# Side-chain changes in a minibinder against a YdhG-like protein

The target is a bacterial YdhG-like domain-containing protein.

Target sequence: MHPDTVRYNAGRPGGRKEVCDVLAAEIDRHLSGAENKIWHGHPVWFLDGNPTVGYSEQKPGIRLMFWSGADFEEPGLNVVGQKFKDASVFYNDVKEIRKSDLQRWLKKAKVIQYNYRDIRRNRGLQPLKQKAGVRQTRAKEERH

Starting minibinder sequence: MTKKEKKEVREILNAILDMIFLALLYAYFIFNGNEKIEKELEKLEKIINKIIEATEKLMDKYL

Computed backbone of the complex, before any changes:
């Protein structure tokens, strides 16, 4: 776990610290290759510079957010963004975390992505294509 | 300016514009559902877009 994320989690009161610690551990374990850092005051994980998943303490609880979660088809991510493709869930107790759900969401987050990294240059939010030479041939067999 | 210097300046300016836009994006995330703040972010977004467009136009013209 990144030292700055450890420091962030330690600053959360009571049961919220435990929520953050479980979330960070599961994200570190299941989102391999991600860079973790504090971004705009909160822990965020990036895949190839693209913000992918993070959490923040807010008044209702610890908000776990997936930047592309609106397309996961996951009812458990029940706070859907109005302007972008983010989807979130709030936790107030570590017992509310269903690890099987979280692991499934993290697996989807690796393959279902919108390109937030280049959103300005693209004049809007577009689906992220995988790196050239890694995915393009497989993907054209279905719907692209 | 040399061709190399123009490219370096363009890359720096694009990185700055990207950072500004991503910061605005993150503000929308944090304040999602707060109608008062979202209205203020829309005003800020319009100003930021004008700055981005003017900067891009200058880069296209001189770089």
């Amino acid at each position: 776990m990144h030292p700055d994320t450890v420091r962030y989690n330690a600053g959360r009161p009571g049961g919220r610290k435990e929520v953050c610690d479980v979330l960070a551990a599961e994200i570190d374990r299941h989102l391999s290759g991600a860079e973790n850092k504090i971004w705009h005051g909160h822990p965020v994980w990036f895949l190839d510079g693209n913000p992918t998943v993070g959490y923040s303490e807010q008044k209702p609880g610890i908000r776990l957010m997936f930047w592309s979660g609106a397309d996961f088809e996951e009812p458990g991510l029940n706070v859907v963004g109005q302007k972008f493709k983010d989807a979130s869930v709030f936790y107030n107790d570590v017992k509310e975390i269903r690890k099987s759900d979280l692991q499934r969401w993290l697996k989807k987050a690796k393959v279902i992505q919108y390109n937030y990294r280049d959103i300005r240059r693209n004049r809007g939010l577009q689906p992220l294509k995988q790196k050239a030479g890694v995915r393009q041939t497989r993907a054209k067999e279905e719907r692209h | 300016m040399t061709k190399k210097e123009k490219k370096e300046v363009r890359e720096i300016l694009n990185a700055i514009l990207d950072m500004i836009f991503l910061a605005l994006l993150y503000a929308y995330f944090i304040f999602n559902g707060n109608e008062k703040i979202e209205k203020e972010l829309e005003k800020l977004e319009k100003i930021i877009n004008k700055i981005i467009e003017a900067t891009e136009k200058l880069m296209d013209k001189y770089l």

Every structure and binding outcome described here is computed, and none is measured.

## Round 1: F29M

Is the binder with F29M predicted to be weaker or stronger? Far stronger. With Phe29 in its first helix, the binder has no reliable placement on the target. Met29 settles among the target's Met65, Trp67, Phe84, Asp86 and Tyr116, and its backbone hydrogen-bonds to Arg63. A flexible, nonpolar chain plausibly fits this largely aromatic pocket where a rigid ring cannot. We carry F29M forward.

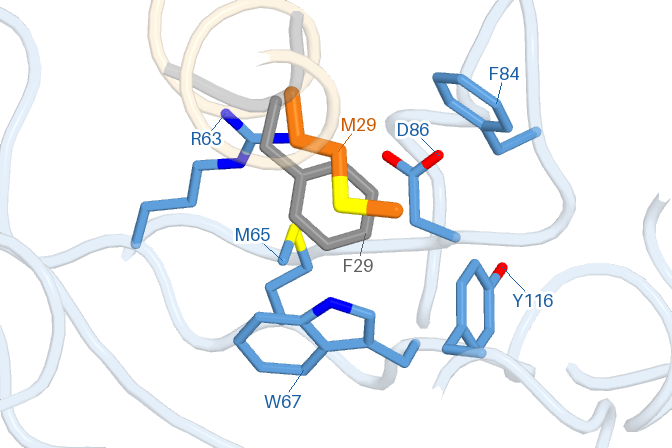
F29M, with the old side chain in gray, the new one in orange, and target residues Arg63, Met65, Trp67, Phe84, Asp86 and Tyr116 in blue. Throughout, dashed lines are the polar contacts of just the one model drawn; some don't hold up in repeat predictions, and the text doesn't count them.

## Round 2: M29K

If M29K were the only difference from the best design so far, would predicted binding remain the same? No, it would fall sharply. The pocket contacts of Met29 give way to a complex that cannot be modelled with confidence. Lysine is also long and flexible, but burying its charge probably costs too much, even with the target's Asp86 nearby.

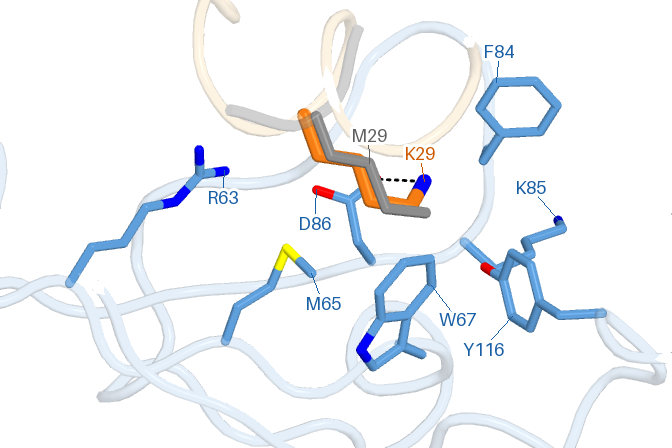
M29K beside target residues Arg63, Met65, Trp67, Phe84, Lys85, Asp86 and Tyr116.

## Round 3: M29E

What happens to binding when the binder carries the opposite charge, with M29E? It is predicted to deteriorate greatly. Again the binder has no dependable position on the target. Since both charges fare badly, the pocket that holds methionine seems to need a nonpolar occupant. Met29 stays.

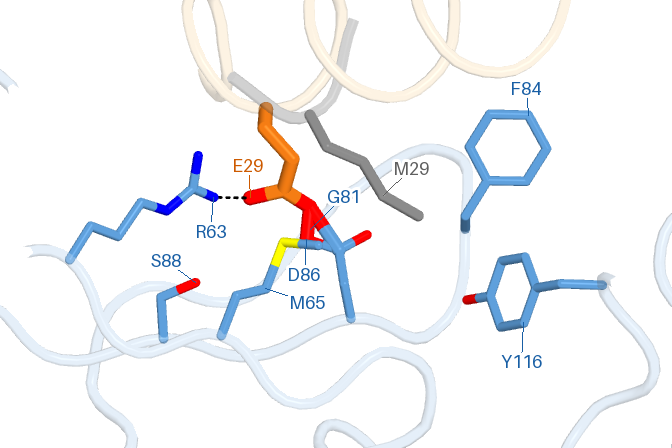
M29E beside target residues Arg63, Met65, Gly81, Phe84, Asp86, Ser88 and Tyr116.

## Round 4: L17R

Does L17R compromise recognition of the target? Yes, predicted recognition suffers severely. Leu17, in the binder's first helix, rests against the target's Arg120, whereas the arginine variant has no convincing docked arrangement. Repulsion between the positive charges is a reasonable guess, though there are no trustworthy new contacts to check it against. We keep Leu17.

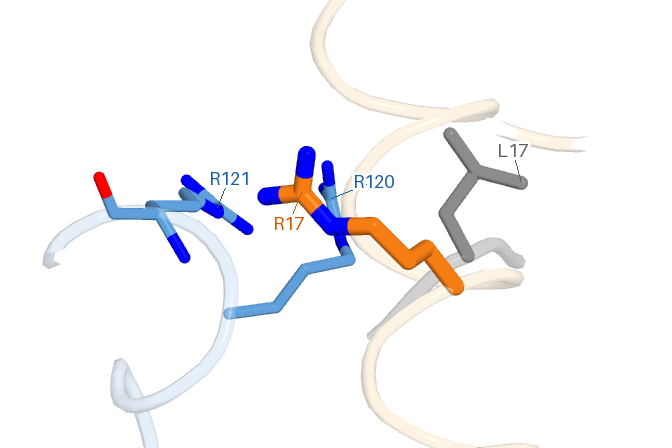
L17R, overlaid on the earlier design's pose, with target residues Arg120 and Arg121.

## Round 5: L25V

Weaker or stronger: the binder with L25V? Stronger, by prediction. Leucine and valine at this first-helix position both touch the target's Phe84 and Tyr116. The visible difference lies a turn away, where the binder's Tyr28 now meets Phe84 too. The shorter side chain may leave room for those rings to come together. L25V joins the best design so far.

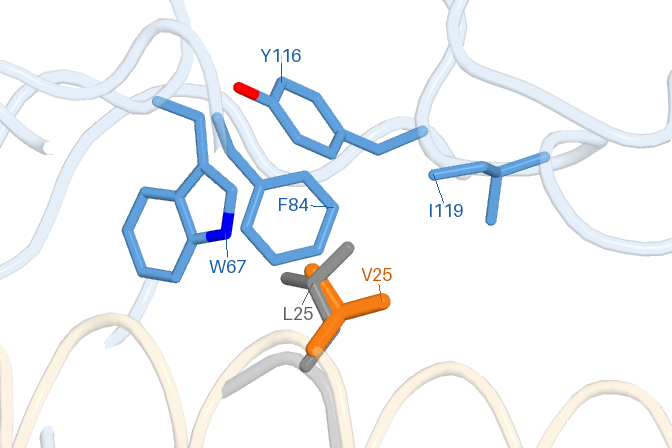
L25V with target residues Trp67, Phe84, Tyr116 and Ile119.

## Round 6: Y26W

With Y26W as the only difference, would binding remain the same? No, it would be expected to decrease. Tyr26, in the binder's first helix, lies against the target's Trp39, His40, Val44, Met65 and Trp67 and hydrogen-bonds to His42. Tryptophan keeps most of these neighbors, but loses Val44 and touches His42 without the hydrogen bond. A larger ring apparently cannot replace tyrosine's shape and hydroxyl, so Tyr26 stays.

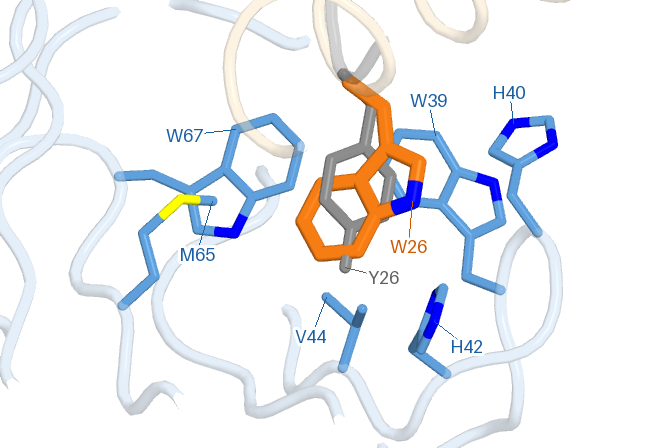
Y26W among target residues Trp39, His40, His42, Val44, Met65 and Trp67.

## Round 7: E11D

What happens to binding when the binder carries E11D? It is predicted to stay about level. Neither glutamate nor aspartate at this first-helix position makes lasting contact with the target, so shortening the chain while keeping its charge has little to disturb. The change is not carried forward.

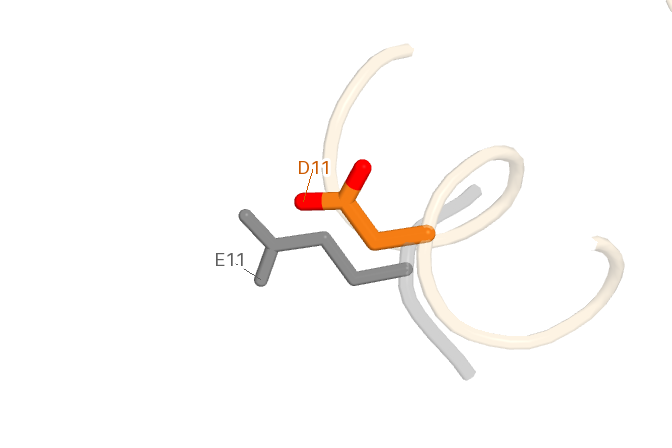
E11D on the binder, with no target residue near enough to be drawn.

## Round 8: Y26S

Does Y26S compromise recognition? Yes, the prediction is weaker binding. Of the broad target patch that tyrosine covers, serine reaches only His40, which it touches and hydrogen-bonds to. A salt bridge appears elsewhere, between the binder's Glu45 and the target's Lys83, but these polar gains seem too little to repay the loss of the ring. We keep Tyr26.

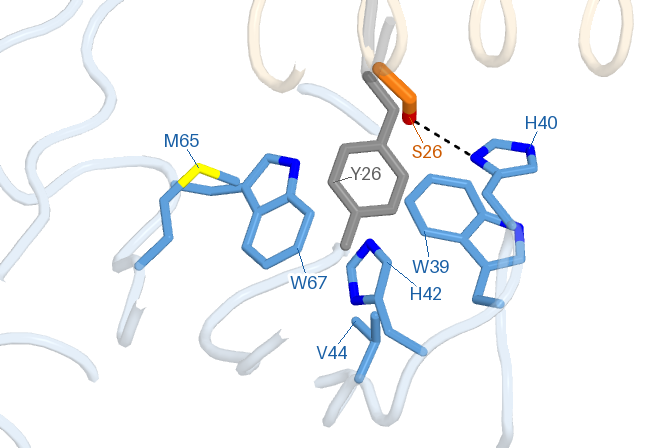
Y26S among target residues Trp39, His40, His42, Val44, Met65 and Trp67.

## Round 9: D18Q

Is the binder with D18Q weaker or stronger? It is computed to be weaker. Asp18, in the binder's first helix, forms salt bridges with the target's Arg120 and Arg121. Glutamine instead hydrogen-bonds to the target backbone at Arg117, Arg120 and Arg121, and leans on Asp118 and Arg120. Its wider reach brings no net benefit, suggesting that matching the arginines' charge matters more here. Asp18 stays.

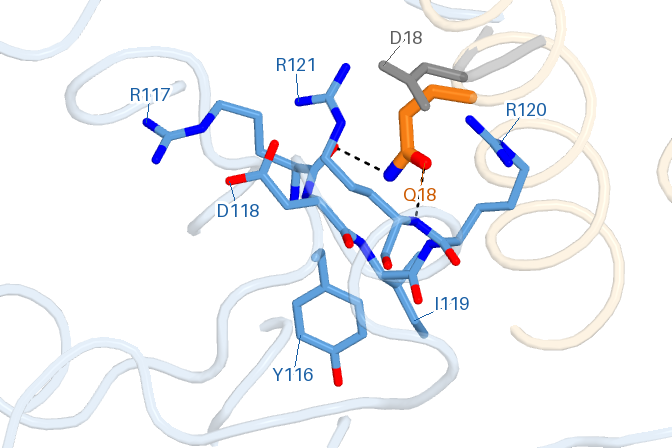
D18Q with target residues Tyr116, Arg117, Asp118, Ile119, Arg120 and Arg121.

## Round 10: L17M

If L17M were the only change, would predicted binding remain the same? Yes, roughly. Methionine lies against the target's Arg120 just as leucine does. Arginine has a hydrocarbon stem beneath its charged tip, and either nonpolar side chain can presumably rest along it. With nothing gained, we keep Leu17.

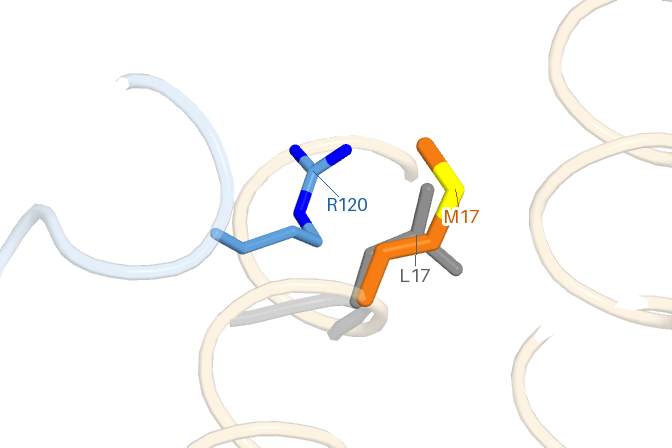
L17M next to target residue Arg120.

## Round 11: N14S

What becomes of binding when the binder carries N14S? It is expected to hold about steady. Asn14, in the binder's first helix, hydrogen-bonds to the target's Arg120 through both backbone and side chain, while serine keeps only the backbone bond. The side-chain bond appears to be worth little, perhaps because water can replace it. Asn14 remains.

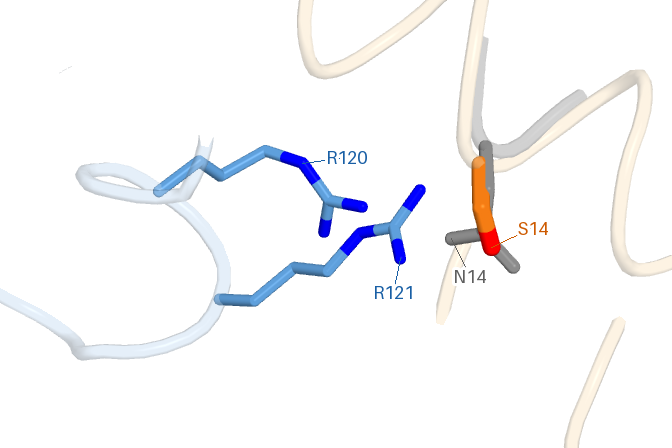
N14S with target residues Arg120 and Arg121.

## Round 12: L17E

Does L17E compromise recognition of the target? Yes, modelled binding weakens. Glutamate preserves leucine's contact with the target's Arg120 and adds a salt bridge to it. The binder's Asp18, Leu22 and Ile30 also gain contacts with the target's Arg121, Pro51 and His42, respectively.

However, Arg120 loses its side-chain hydrogen bond with the binder's Asn14 and its contact with the binder's Ile52. The new charge may draw the arginine out of a better arrangement, or be costly to strip of water. Leu17 stays.

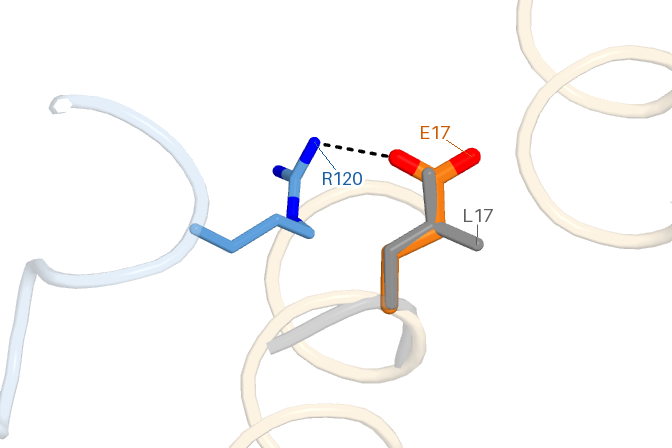
L17E next to target residue Arg120.

## Round 13: M29I

Weaker or stronger: the binder with M29I? The prediction is weaker. Isoleucine keeps the backbone hydrogen bond to the target's Arg63 and still touches Met65, Trp67 and Asp86, but misses Phe84 and Tyr116. The binder's Tyr26 also parts from the target's Met65. Being nonpolar seems insufficient, as the shorter, branched chain leaves some of the pocket untouched. We keep Met29.

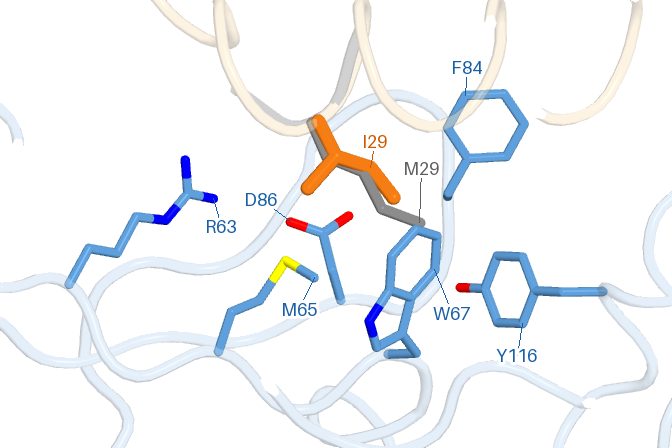
M29I among target residues Arg63, Met65, Trp67, Phe84, Asp86 and Tyr116.

## Round 14: M29N

Would binding remain the same with M29N alone? No, it is predicted to drop steeply. Asparagine retains the backbone bond to the target's Arg63, touches Met65 and Asp86, and hydrogen-bonds to Trp67 and Asp86. The backbone of the binder's Ile30 gains a bond to Arg63 as well.

Yet methionine's contacts with the target's Phe84 and Tyr116 vanish, and the binder's Tyr26 loses the target's Val44 and Met65. Hydrogen bonds look like a poor trade for filling this pocket, and Met29 stays.

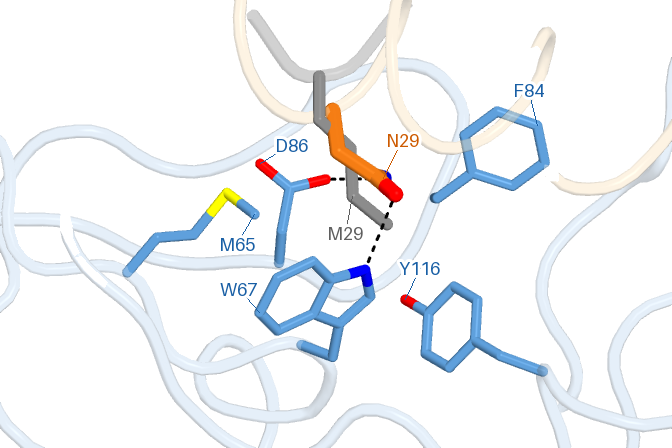
M29N among target residues Met65, Trp67, Phe84, Asp86 and Tyr116.

## Round 15: E53K

What happens to binding when the binder carries E53K? Predicted binding is essentially unchanged. Position 53 lies in the binder's second helix, where neither glutamate nor lysine engages the target consistently. That probably explains why even a charge reversal is tolerated. We leave Glu53 in place.

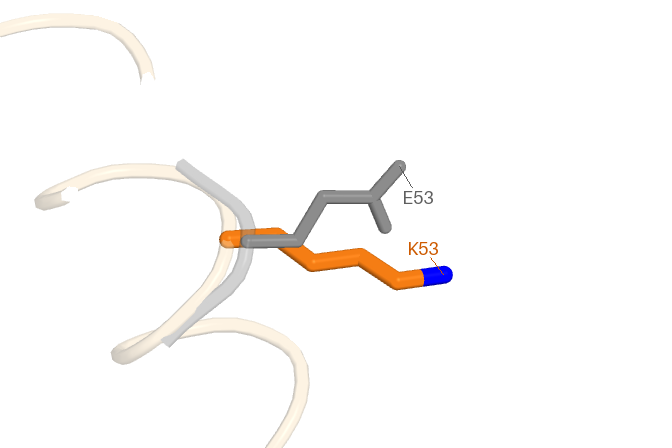
E53K on the binder, with no target residue close enough to show.

## Round 16: Y26L

Does Y26L compromise recognition? Yes, it is predicted to. Leucine touches the target's His40 and Trp67, but gives up tyrosine's contacts with Trp39, Val44 and Met65 and its hydrogen bond to His42. The binder's Leu22 picks up the target's Ile119, apparently without making up the difference. Together with tryptophan and serine, this suggests that the site suits tyrosine's combination of ring and hydroxyl. Tyr26 stays.

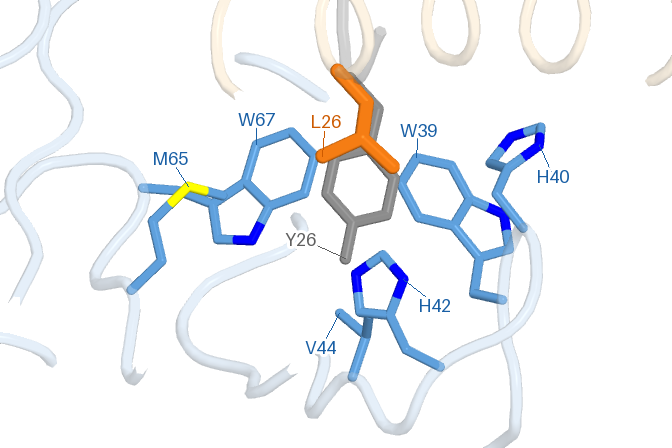
Y26L among target residues Trp39, His40, His42, Val44, Met65 and Trp67.

## Round 17: A23G

Is the binder with A23G weaker or stronger? It is predicted to be stronger. Ala23, in the binder's first helix, sits against the target's His40, which glycine only grazes. The binder's Asn32 gains contact with the target's Gln82, while its Tyr26 loses the target's Trp39 and Val44.

These contacts do not clearly explain the gain, and glycine usually destabilizes a helix. Removing the methyl group may let the binder settle a little differently. We carry A23G forward.

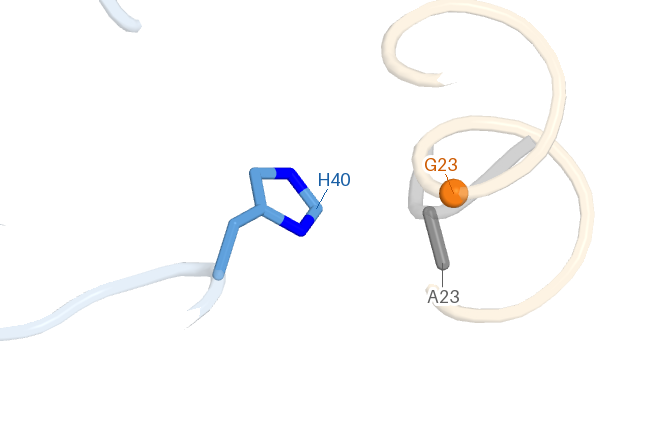
A23G next to target residue His40.

## Round 18: F21D

If F21D were the only difference from the best design so far, would binding remain the same? No, computed binding would decrease. Phe21, in the binder's first helix, covers the target's Ile119 and Arg120. Aspartate still touches Arg120 and forms a salt bridge with Arg143, but loses Ile119. The binder's Tyr26 also shifts its packing from the target's His42 to Trp39. Nonpolar cover seems more valuable here than the new ion pair, so Phe21 stays.

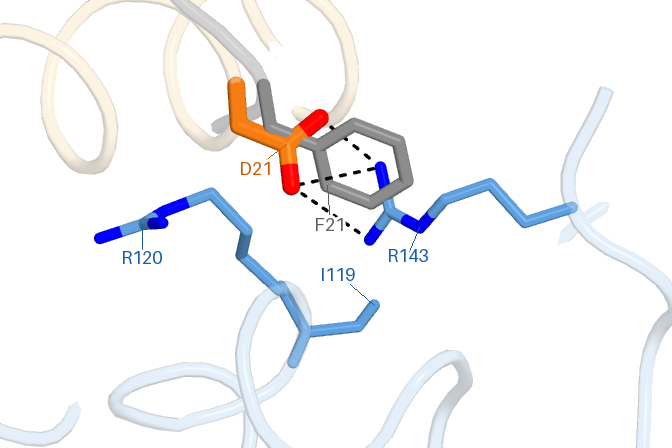
F21D with target residues Ile119, Arg120 and Arg143.

## Round 19: N32G

What happens to binding when the binder carries N32G? It is expected to deteriorate. Asn32, in the loop between the binder's helices, hydrogen-bonds to the backbone of the target's Val80 and rests against Gln82. Glycine holds no persistent contact. The binder's Tyr26 regains the target's Trp39 but loses its hydrogen bond to His42. Asparagine probably anchors this end of the interface, and we keep it.

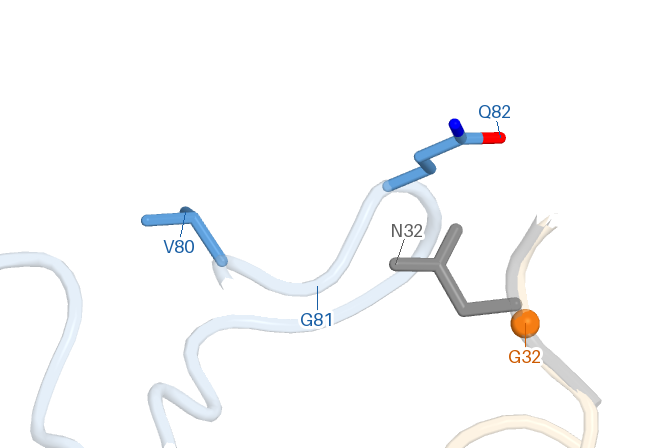
N32G with target residues Val80, Gly81 and Gln82.

## The design with F29M, L25V and A23G

The best design overall combines F29M, L25V and A23G. It is predicted to bind far better than the start, and its interface is modelled with confidence.

Final sequence: MTKKEKKEVREILNAILDMIFLGLVYAYMIFNGNEKIEKELEKLEKIINKIIEATEKLMDKYL

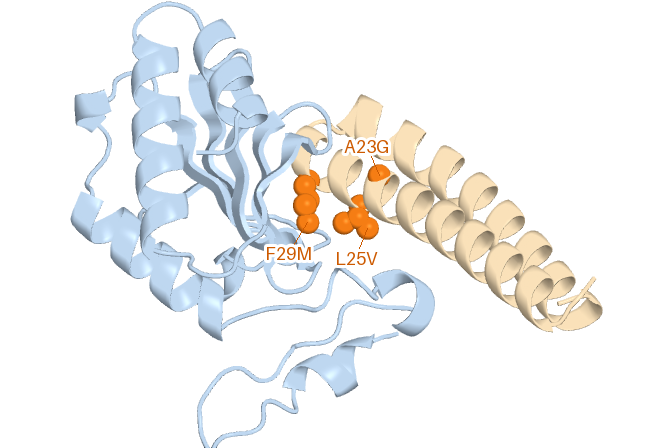
The whole final complex, with the target in pale blue, the binder in pale orange, and the changes F29M, L25V and A23G as orange spheres.

## What does this target want from a binder?

The predictions favor an interface carried mainly by the binder's first helix. Position 29 is especially demanding: it needs a long, unbranched, nonpolar side chain to reach across the target's Met65, Trp67, Phe84 and Tyr116. Methionine serves best, isoleucine less well, and phenylalanine, asparagine, lysine and glutamate far less well.

Around that anchor, the predictions favor tyrosine at binder position 26, against the target's His40, His42, Met65 and Trp67. They prefer valine to leucine at 25, with the binder's Tyr28 against the target's Lys83 and Phe84, and glycine to alanine at 23. In the loop, the binder's Asn32 supplies a hydrogen bond to the target backbone that is worth keeping.

Near the target's Arg120 and Arg121, the predictions favor a mix of negative charge and nonpolar cover. The binder's Asp18 pairs with both arginines and its Glu56 with Arg120, while its Leu17, Phe21 and Ile52 lie against Arg120. Methionine does about as well as leucine at 17, and the changes tried at 11, 14 and 53 make little difference.

The predictions argue against charge at binder positions 17 and 29, an acid at 21, and replacing the acid at 18 with glutamine. They also caution against trading a well-fitted nonpolar or aromatic side chain for a new salt bridge or hydrogen bond, an exchange that lowers predicted binding at 17, 21, 26 and 29.